# Side-chain swaps in a minibinder against a DUF2116 Zn-ribbon protein

A protein surface that mixes hydrophobic and charged side chains poses a double problem: a binder has to fit its shape, and it has to compensate for any water it strips from polar groups. The DUF2116 family Zn-ribbon domain-containing protein from Clostridiaceae presents such a site, formed by strands and their neighbouring loops. The binder considered here is a helical protein of 92 residues.

Target sequence: MNKIYYCVDCKRIVSNNERCCYCNGNYLKEIVQGSPVNVIGTKQKGKVLKVEEDKVKLIVIDEAKNKLIKEYKIEQLKKSFIEKNTPK

Starting binder sequence: PSIKETKKLVDLFLNRFLKRLSKRNKEMIIDMYDDAIYTGGEDGIELFLIILVEMIRTGQHSKSLKSVVKKDKELKKQFKIMMKYSDMILNQ

All structures and outcomes are computed predictions, unconfirmed by experiment. Each step makes one or two swaps in the best binder so far, called the reference, and is judged against it.

## Step 1: Leucine 47 to tyrosine

Swapping leucine 47 to tyrosine in helix 3 is predicted to diminish binding, so the starting design remains the reference. The leucine rests against target Ile61 and Lys67, whereas the tyrosine variant cannot be placed reliably. A large, rigid ring may fit poorly here.

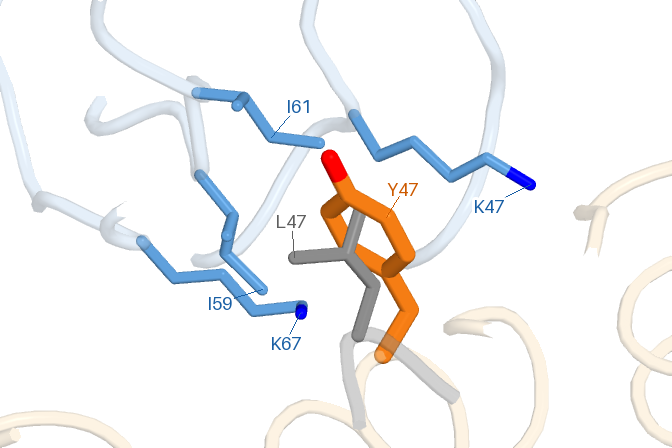
Leucine 47 (gray, old) to tyrosine (orange, new), with target Lys47, Ile59, Ile61 and Lys67 in blue. Dashes in these pictures mark polar contacts in a single prediction; a bond that most other predictions lack is treated as absent in the text.

## Step 2: Glycine 40 to tyrosine and leucine 47 to valine

Together, glycine 40 to tyrosine and leucine 47 to valine are predicted to boost binding greatly, and both enter the reference. In helix 2, where glycine has no stable partner, Tyr40 reaches target Lys47 and Ile61. The shorter Val47 keeps target Ile61 and trades Lys67 for Ile59. Binder Tyr38 and Thr39 also gain contact with target Ile82 and Lys47, respectively. Better nonpolar packing is a plausible cause, though this step cannot apportion the credit.

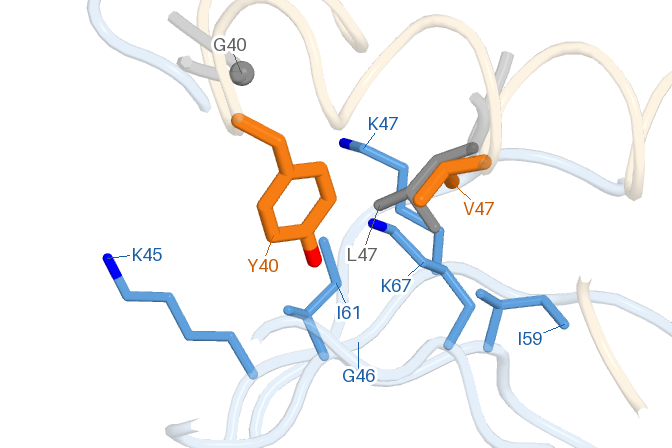
Glycine 40 to tyrosine and leucine 47 to valine, near target Lys45, Lys47, Ile59 and Ile61.

## Step 3: Isoleucine 89 to tryptophan

In helix 5, isoleucine 89 to tryptophan is predicted to diminish binding and is set aside. Either side chain touches target Lys67, but with tryptophan present, binder Asp43 loses its packing and salt bridge with that lysine. The bulky indole appears to disturb a neighbour's charge pair.

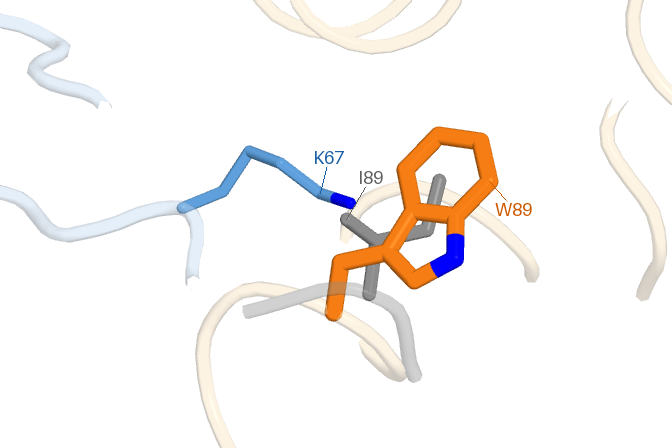
Isoleucine 89 to tryptophan, beside target Lys67.

## Step 4: Glutamine 60 to tryptophan

Predicted binding is essentially unchanged by glutamine 60 to tryptophan, and the reference stands. This loop glutamine only grazes the target. Tryptophan lies against target Met1, Gln33, Lys50 and Val51, and binder Met32 picks up target Gly34, yet the added contact brings no evident benefit.

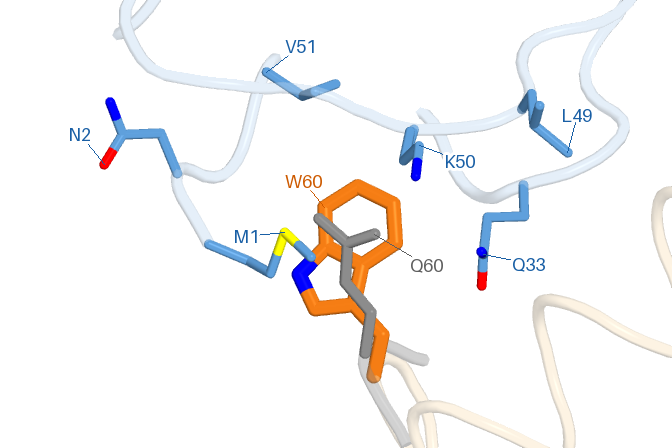
Glutamine 60 to tryptophan, among target Met1, Gln33, Lys50 and Val51.

## Step 5: Tyrosine 38 to glutamate

Changing tyrosine 38 to glutamate in helix 2 is predicted to leave binding about level, so tyrosine stays. Both residues lean on target Ile82, suggesting that the methylene groups of glutamate can stand in for the ring.

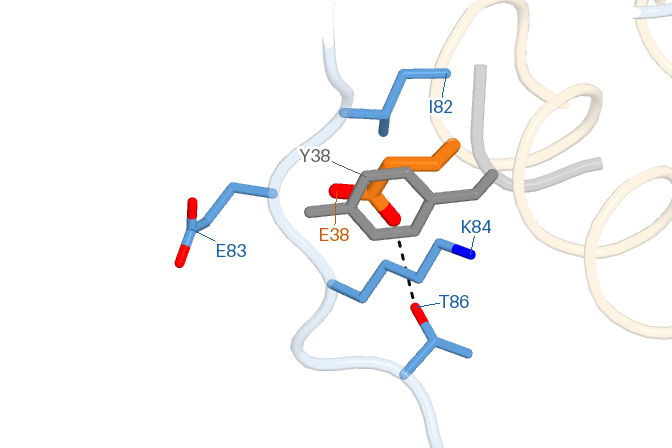
Tyrosine 38 to glutamate, near target Ile82, Glu83 and Lys84.

## Step 6: Threonine 39 to aspartate

Threonine 39 to aspartate, also in helix 2, is predicted to boost binding and is carried forward. Threonine touches target Lys47 and hydrogen-bonds to it. Aspartate forms salt bridges with target Lys45 and Lys47, adds a backbone hydrogen bond to Lys45 and reaches Ile82. Meanwhile, binder Tyr38 gains contact with target Lys84. A carboxylate probably complements the paired lysines better than a neutral hydroxyl does.

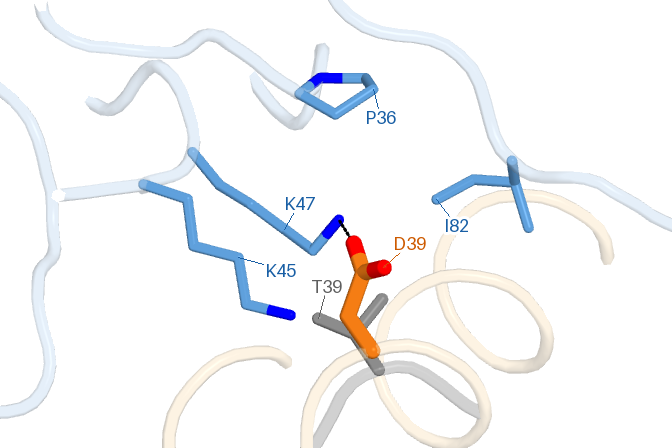
Threonine 39 to aspartate, with target Lys45, Lys47 and Ile82.

## Step 7: Aspartate 43 to alanine

The helix 3 swap of aspartate 43 to alanine is predicted to diminish binding sharply and is dropped. Aspartate makes salt bridges to target Lys65 and Lys67, while alanine merely brushes the latter. The loss likely reflects the removal of a charge shared by two lysines.

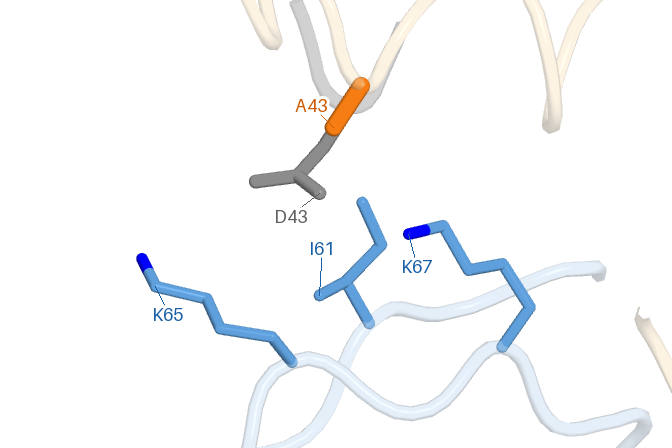
Aspartate 43 to alanine, facing target Ile61, Lys65 and Lys67.

## Step 8: Aspartate 39 to glutamate and isoleucine 51 to leucine

Combining aspartate 39 to glutamate with isoleucine 51 to leucine makes little predicted difference, and neither is retained. Glu39 preserves the salt bridges to target Lys45 and Lys47, without the backbone hydrogen bond. In helix 3, Leu51 keeps target Gly34 and Lys47 while exchanging Gln33 for Leu49 and Ile59. Both conservative swaps seem tolerated, although opposing effects could cancel.

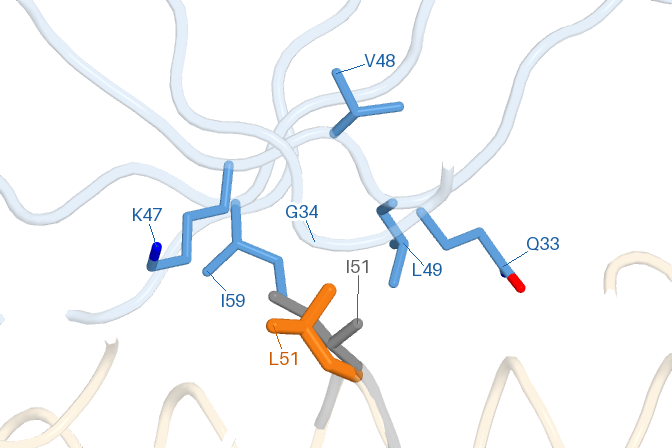
Isoleucine 51 to leucine, among target Gln33, Gly34, Lys47, Leu49 and Ile59.

## Step 9: Tyrosine 40 to serine

With tyrosine 40 changed to serine, binding is predicted to hold steady, and the reference keeps tyrosine. The ring covers target Lys45, Lys47 and Ile61, whereas serine scarcely reaches Ile61. Binder Asp39 also loses its bridge to target Lys47, while binder Asp43 gains packing against target Lys65. The contacts do not explain this tolerance, which hints that Val47 matters more than Tyr40 in step 2.

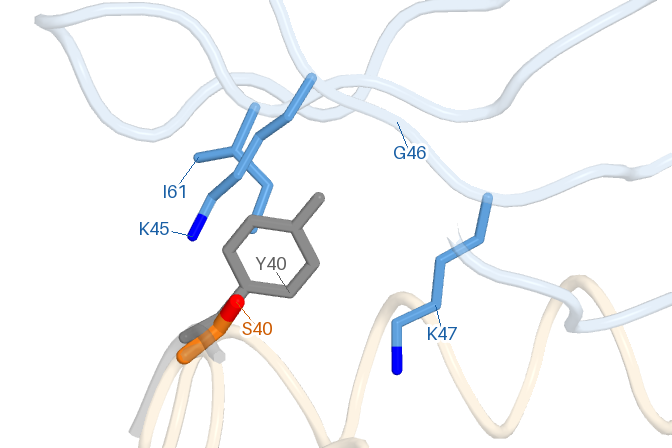
Tyrosine 40 to serine, beside target Lys45, Lys47 and Ile61.

## Step 10: Glutamate 46 to valine and glutamate 54 to alanine

Two helix 3 swaps, glutamate 46 to valine and glutamate 54 to alanine, are jointly predicted to diminish binding severely and are discarded. Val46 still touches target Lys67 but cannot supply glutamate's salt bridge. Ala54 keeps target Leu49, and binder Ile50 and Ile51 gain nonpolar contacts. Lost negative charge is the likely cause, but the two positions are not separated here.

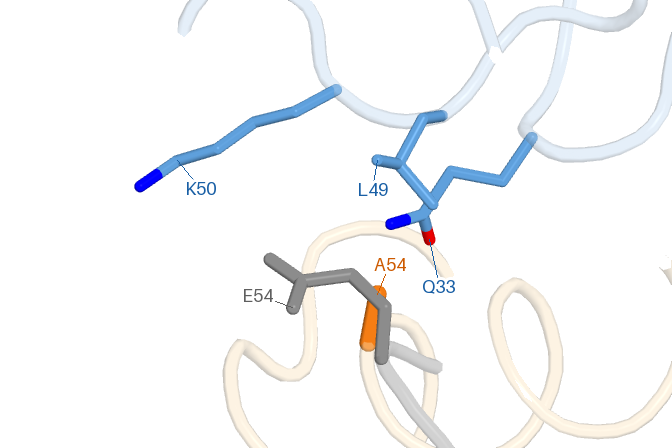
Glutamate 54 to alanine, near target Gln33, Leu49 and Lys50.

## Step 11: Glutamate 46 to tyrosine

On its own, glutamate 46 to tyrosine is predicted to diminish binding greatly, leaving the reference as it is. Packing against target Lys67 survives, and again the salt bridge disappears. Because binder Glu54 is intact, this result points more directly to the value of an acid at position 46.

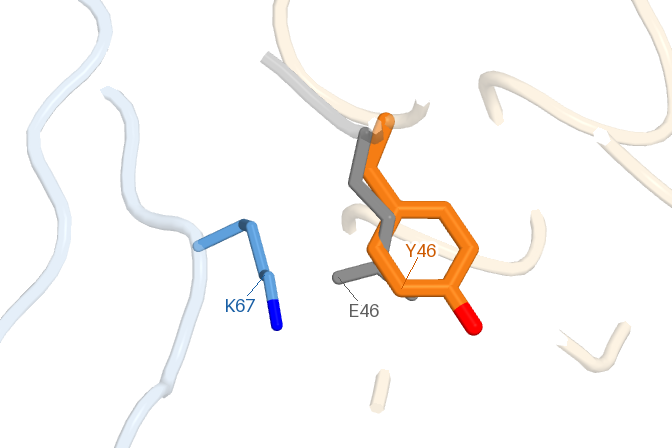
Glutamate 46 to tyrosine, next to target Lys67.

## Step 12: Aspartate 39 to leucine

Aspartate 39 to leucine is predicted to diminish binding steeply and is not adopted. Leucine retains contact with target Lys47 but gives up both salt bridges, the backbone hydrogen bond and the contact with target Ile82. Binder Tyr40 also parts from target Lys45. Since the two side chains branch alike, polarity and charge probably count for more than shape.

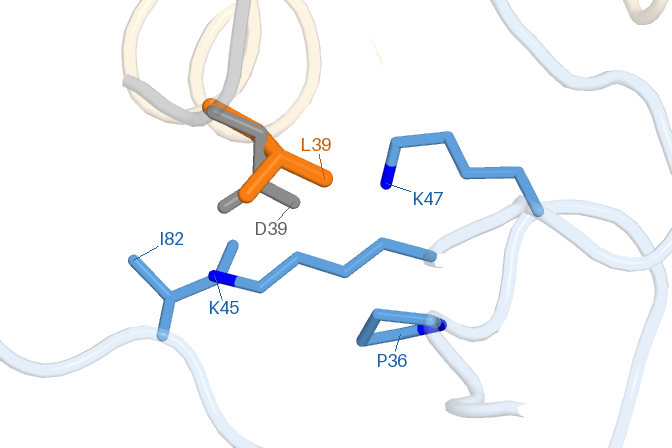
Aspartate 39 to leucine, with target Lys45, Lys47 and Ile82.

## Step 13: Isoleucine 51 to alanine

Changing isoleucine 51 to alanine is predicted to diminish binding, so isoleucine remains. It sits against target Gln33, Gly34 and Lys47, whereas alanine makes only glancing contacts. Among other shifts, binder Tyr38 loses target Lys84 and binder Glu54 gains a salt bridge to target Lys50. The new pair apparently cannot make up for the missing hydrophobic bulk.

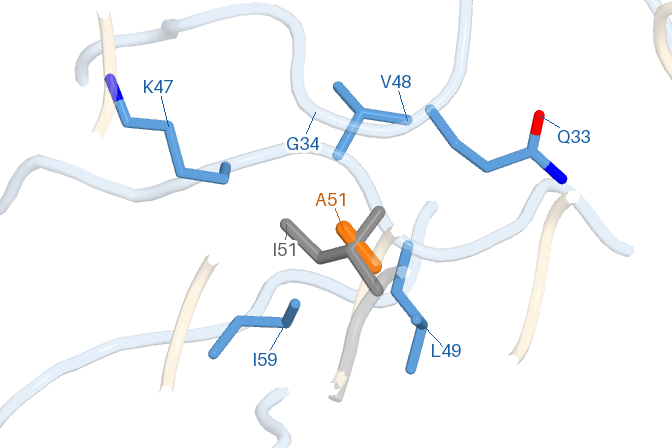
Isoleucine 51 to alanine, opposite target Gln33, Gly34, Lys47 and Leu49.

## Step 14: Tyrosine 38 to valine and valine 47 to phenylalanine

The pairing of tyrosine 38 to valine with valine 47 to phenylalanine is predicted to diminish binding, and neither is kept. Val38 still meets target Ile82 and Lys84 but lacks tyrosine's hydrogen bond to the Glu83 backbone. Phe47 spreads beyond target Ile59 and Ile61 to Lys47, Val60 and Lys67. Crowding by the ring would agree with step 1, although either swap could be responsible.

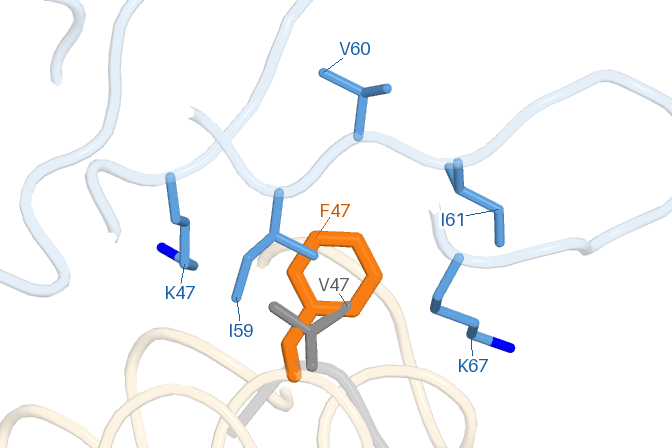
Valine 47 to phenylalanine, among target Lys47, Ile59, Val60, Ile61 and Lys67.

## Step 15: Glutamate 46 to aspartate and glutamate 54 to phenylalanine

Made together, glutamate 46 to aspartate and glutamate 54 to phenylalanine are predicted to diminish binding, and both glutamates stay. Asp46 maintains the salt bridge to target Lys67. Phe54 touches target Gln33 and Lys50 as well as Leu49, while binder Ile51 loses target Gln33. The cost may lie in the shorter reach at position 46 or in the uncharged ring at 54.

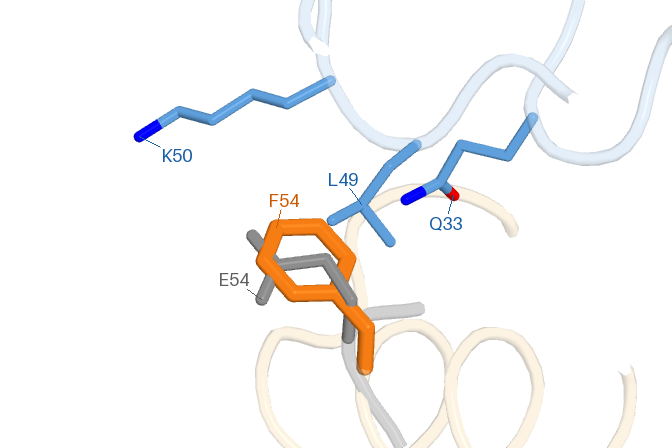
Glutamate 54 to phenylalanine, beside target Gln33, Leu49 and Lys50.

## Step 16: Valine 47 to leucine and isoleucine 89 to valine

Valine 47 to leucine, accompanied by isoleucine 89 to valine, is predicted to diminish binding, so the reference holds. Leu47 adds target Lys67 to its contacts with Ile59 and Ile61, and Val89 stays on Lys67. No lost contact accounts for the decline. A preference for valine at position 47 would fit step 2, but the smaller residue at 89 may contribute.

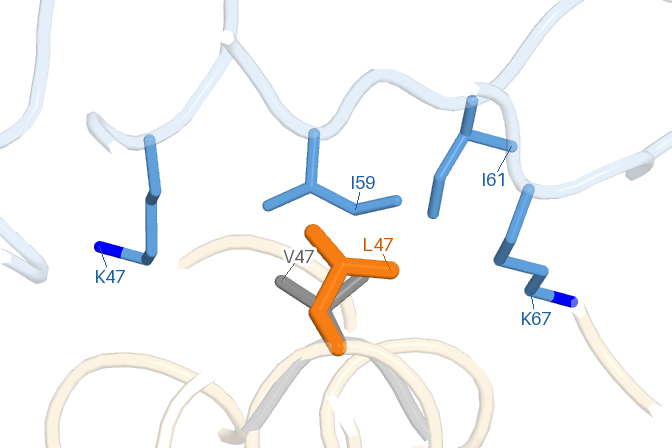
Valine 47 to leucine, facing target Ile59, Ile61 and Lys67.

## Step 17: Alanine 36 to aspartate

In helix 2, alanine 36 to aspartate is predicted to boost binding, and the variant becomes the reference. Alanine hardly reaches target Lys47, whereas aspartate forms a salt bridge with it. This added charge pair seems to outweigh the loss of contact between binder Ile51 and target Gln33.

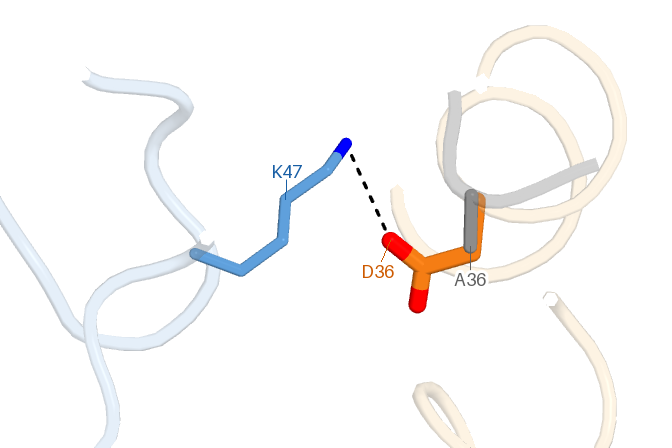
Alanine 36 to aspartate, next to target Lys47.

## Step 18: Aspartate 34 to alanine

Swapping aspartate 34 to alanine in the same helix is predicted to diminish binding strongly, and aspartate is retained. It only skims target Lys84, and alanine has no lasting contact. Elsewhere, binder Gln60 gains target Met1. These small changes do not explain so large an effect, though longer-range attraction to the target's lysines may be involved.

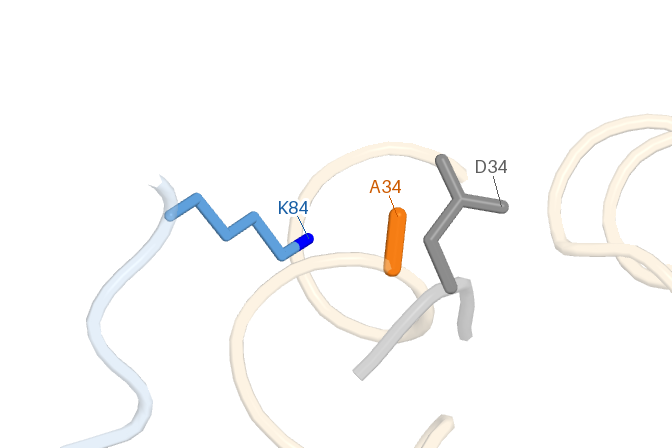
Aspartate 34 to alanine, near target Lys84.

## Step 19: Glutamate 54 to arginine

Glutamate 54 to arginine is predicted to diminish binding by a wide margin and is rejected. Both side chains rest on target Leu49, but arginine also brings its positive charge against target Lys50. Repulsion is a reasonable explanation, even though binder Arg57 no longer sits close to that lysine.

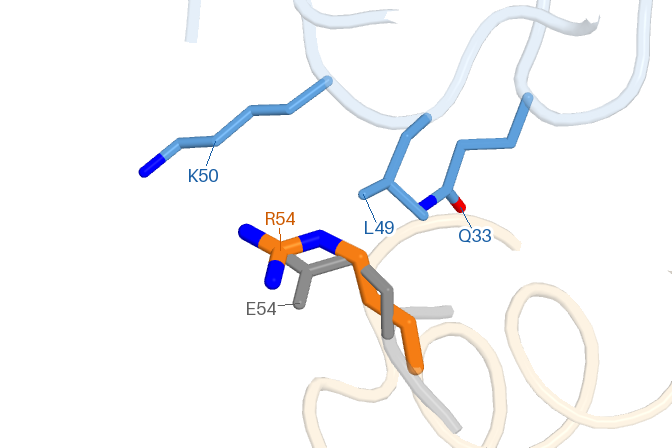
Glutamate 54 to arginine, with target Gln33, Leu49 and Lys50.

## The resulting design and the preferences of the site

The best design overall is the reference from step 17, which is predicted to bind far better than the start. It carries alanine 36 to aspartate, threonine 39 to aspartate, glycine 40 to tyrosine and leucine 47 to valine.

Final binder sequence: PSIKETKKLVDLFLNRFLKRLSKRNKEMIIDMYDDDIYDYGEDGIEVFLIILVEMIRTGQHSKSLKSVVKKDKELKKQFKIMMKYSDMILNQ

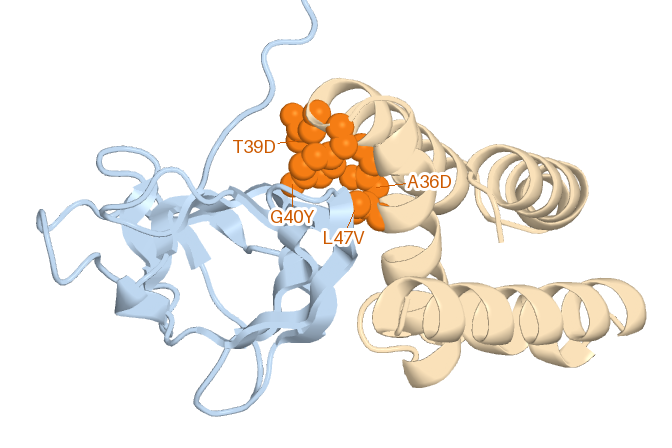
The whole final complex, with the target pale blue, the binder pale orange and side chains that differ from the start as orange spheres.

The predictions favor a binder whose helices 2 and 3 set acidic side chains around a compact hydrophobic centre. Binder Asp36 and Asp39 serve the target's Lys45 and Lys47 region, with glutamate apparently acceptable at 39. Binder Asp43 pairs with target Lys65 and Lys67, and binder Glu46 shares the latter. Asp34 and Glu54 of the binder are also favored, although neither forms a salt bridge in the final model.

At the centre, the favored arrangement places a small branched residue such as valine at binder position 47, against target Ile59 and Ile61, and a larger aliphatic one, isoleucine or probably leucine, at 51. Binder positions 38, 40 and 60 are more permissive, each accepting a very different side chain with little predicted change.

The predictions disfavor neutral replacements for the acids at binder positions 34, 39, 43 and 46, a positive charge at 54, alanine at 51, tryptophan at 89 and, most likely, aromatic rings at 47. On this surface, matching charge and size appears to do more for predicted binding than enlarging the area of contact.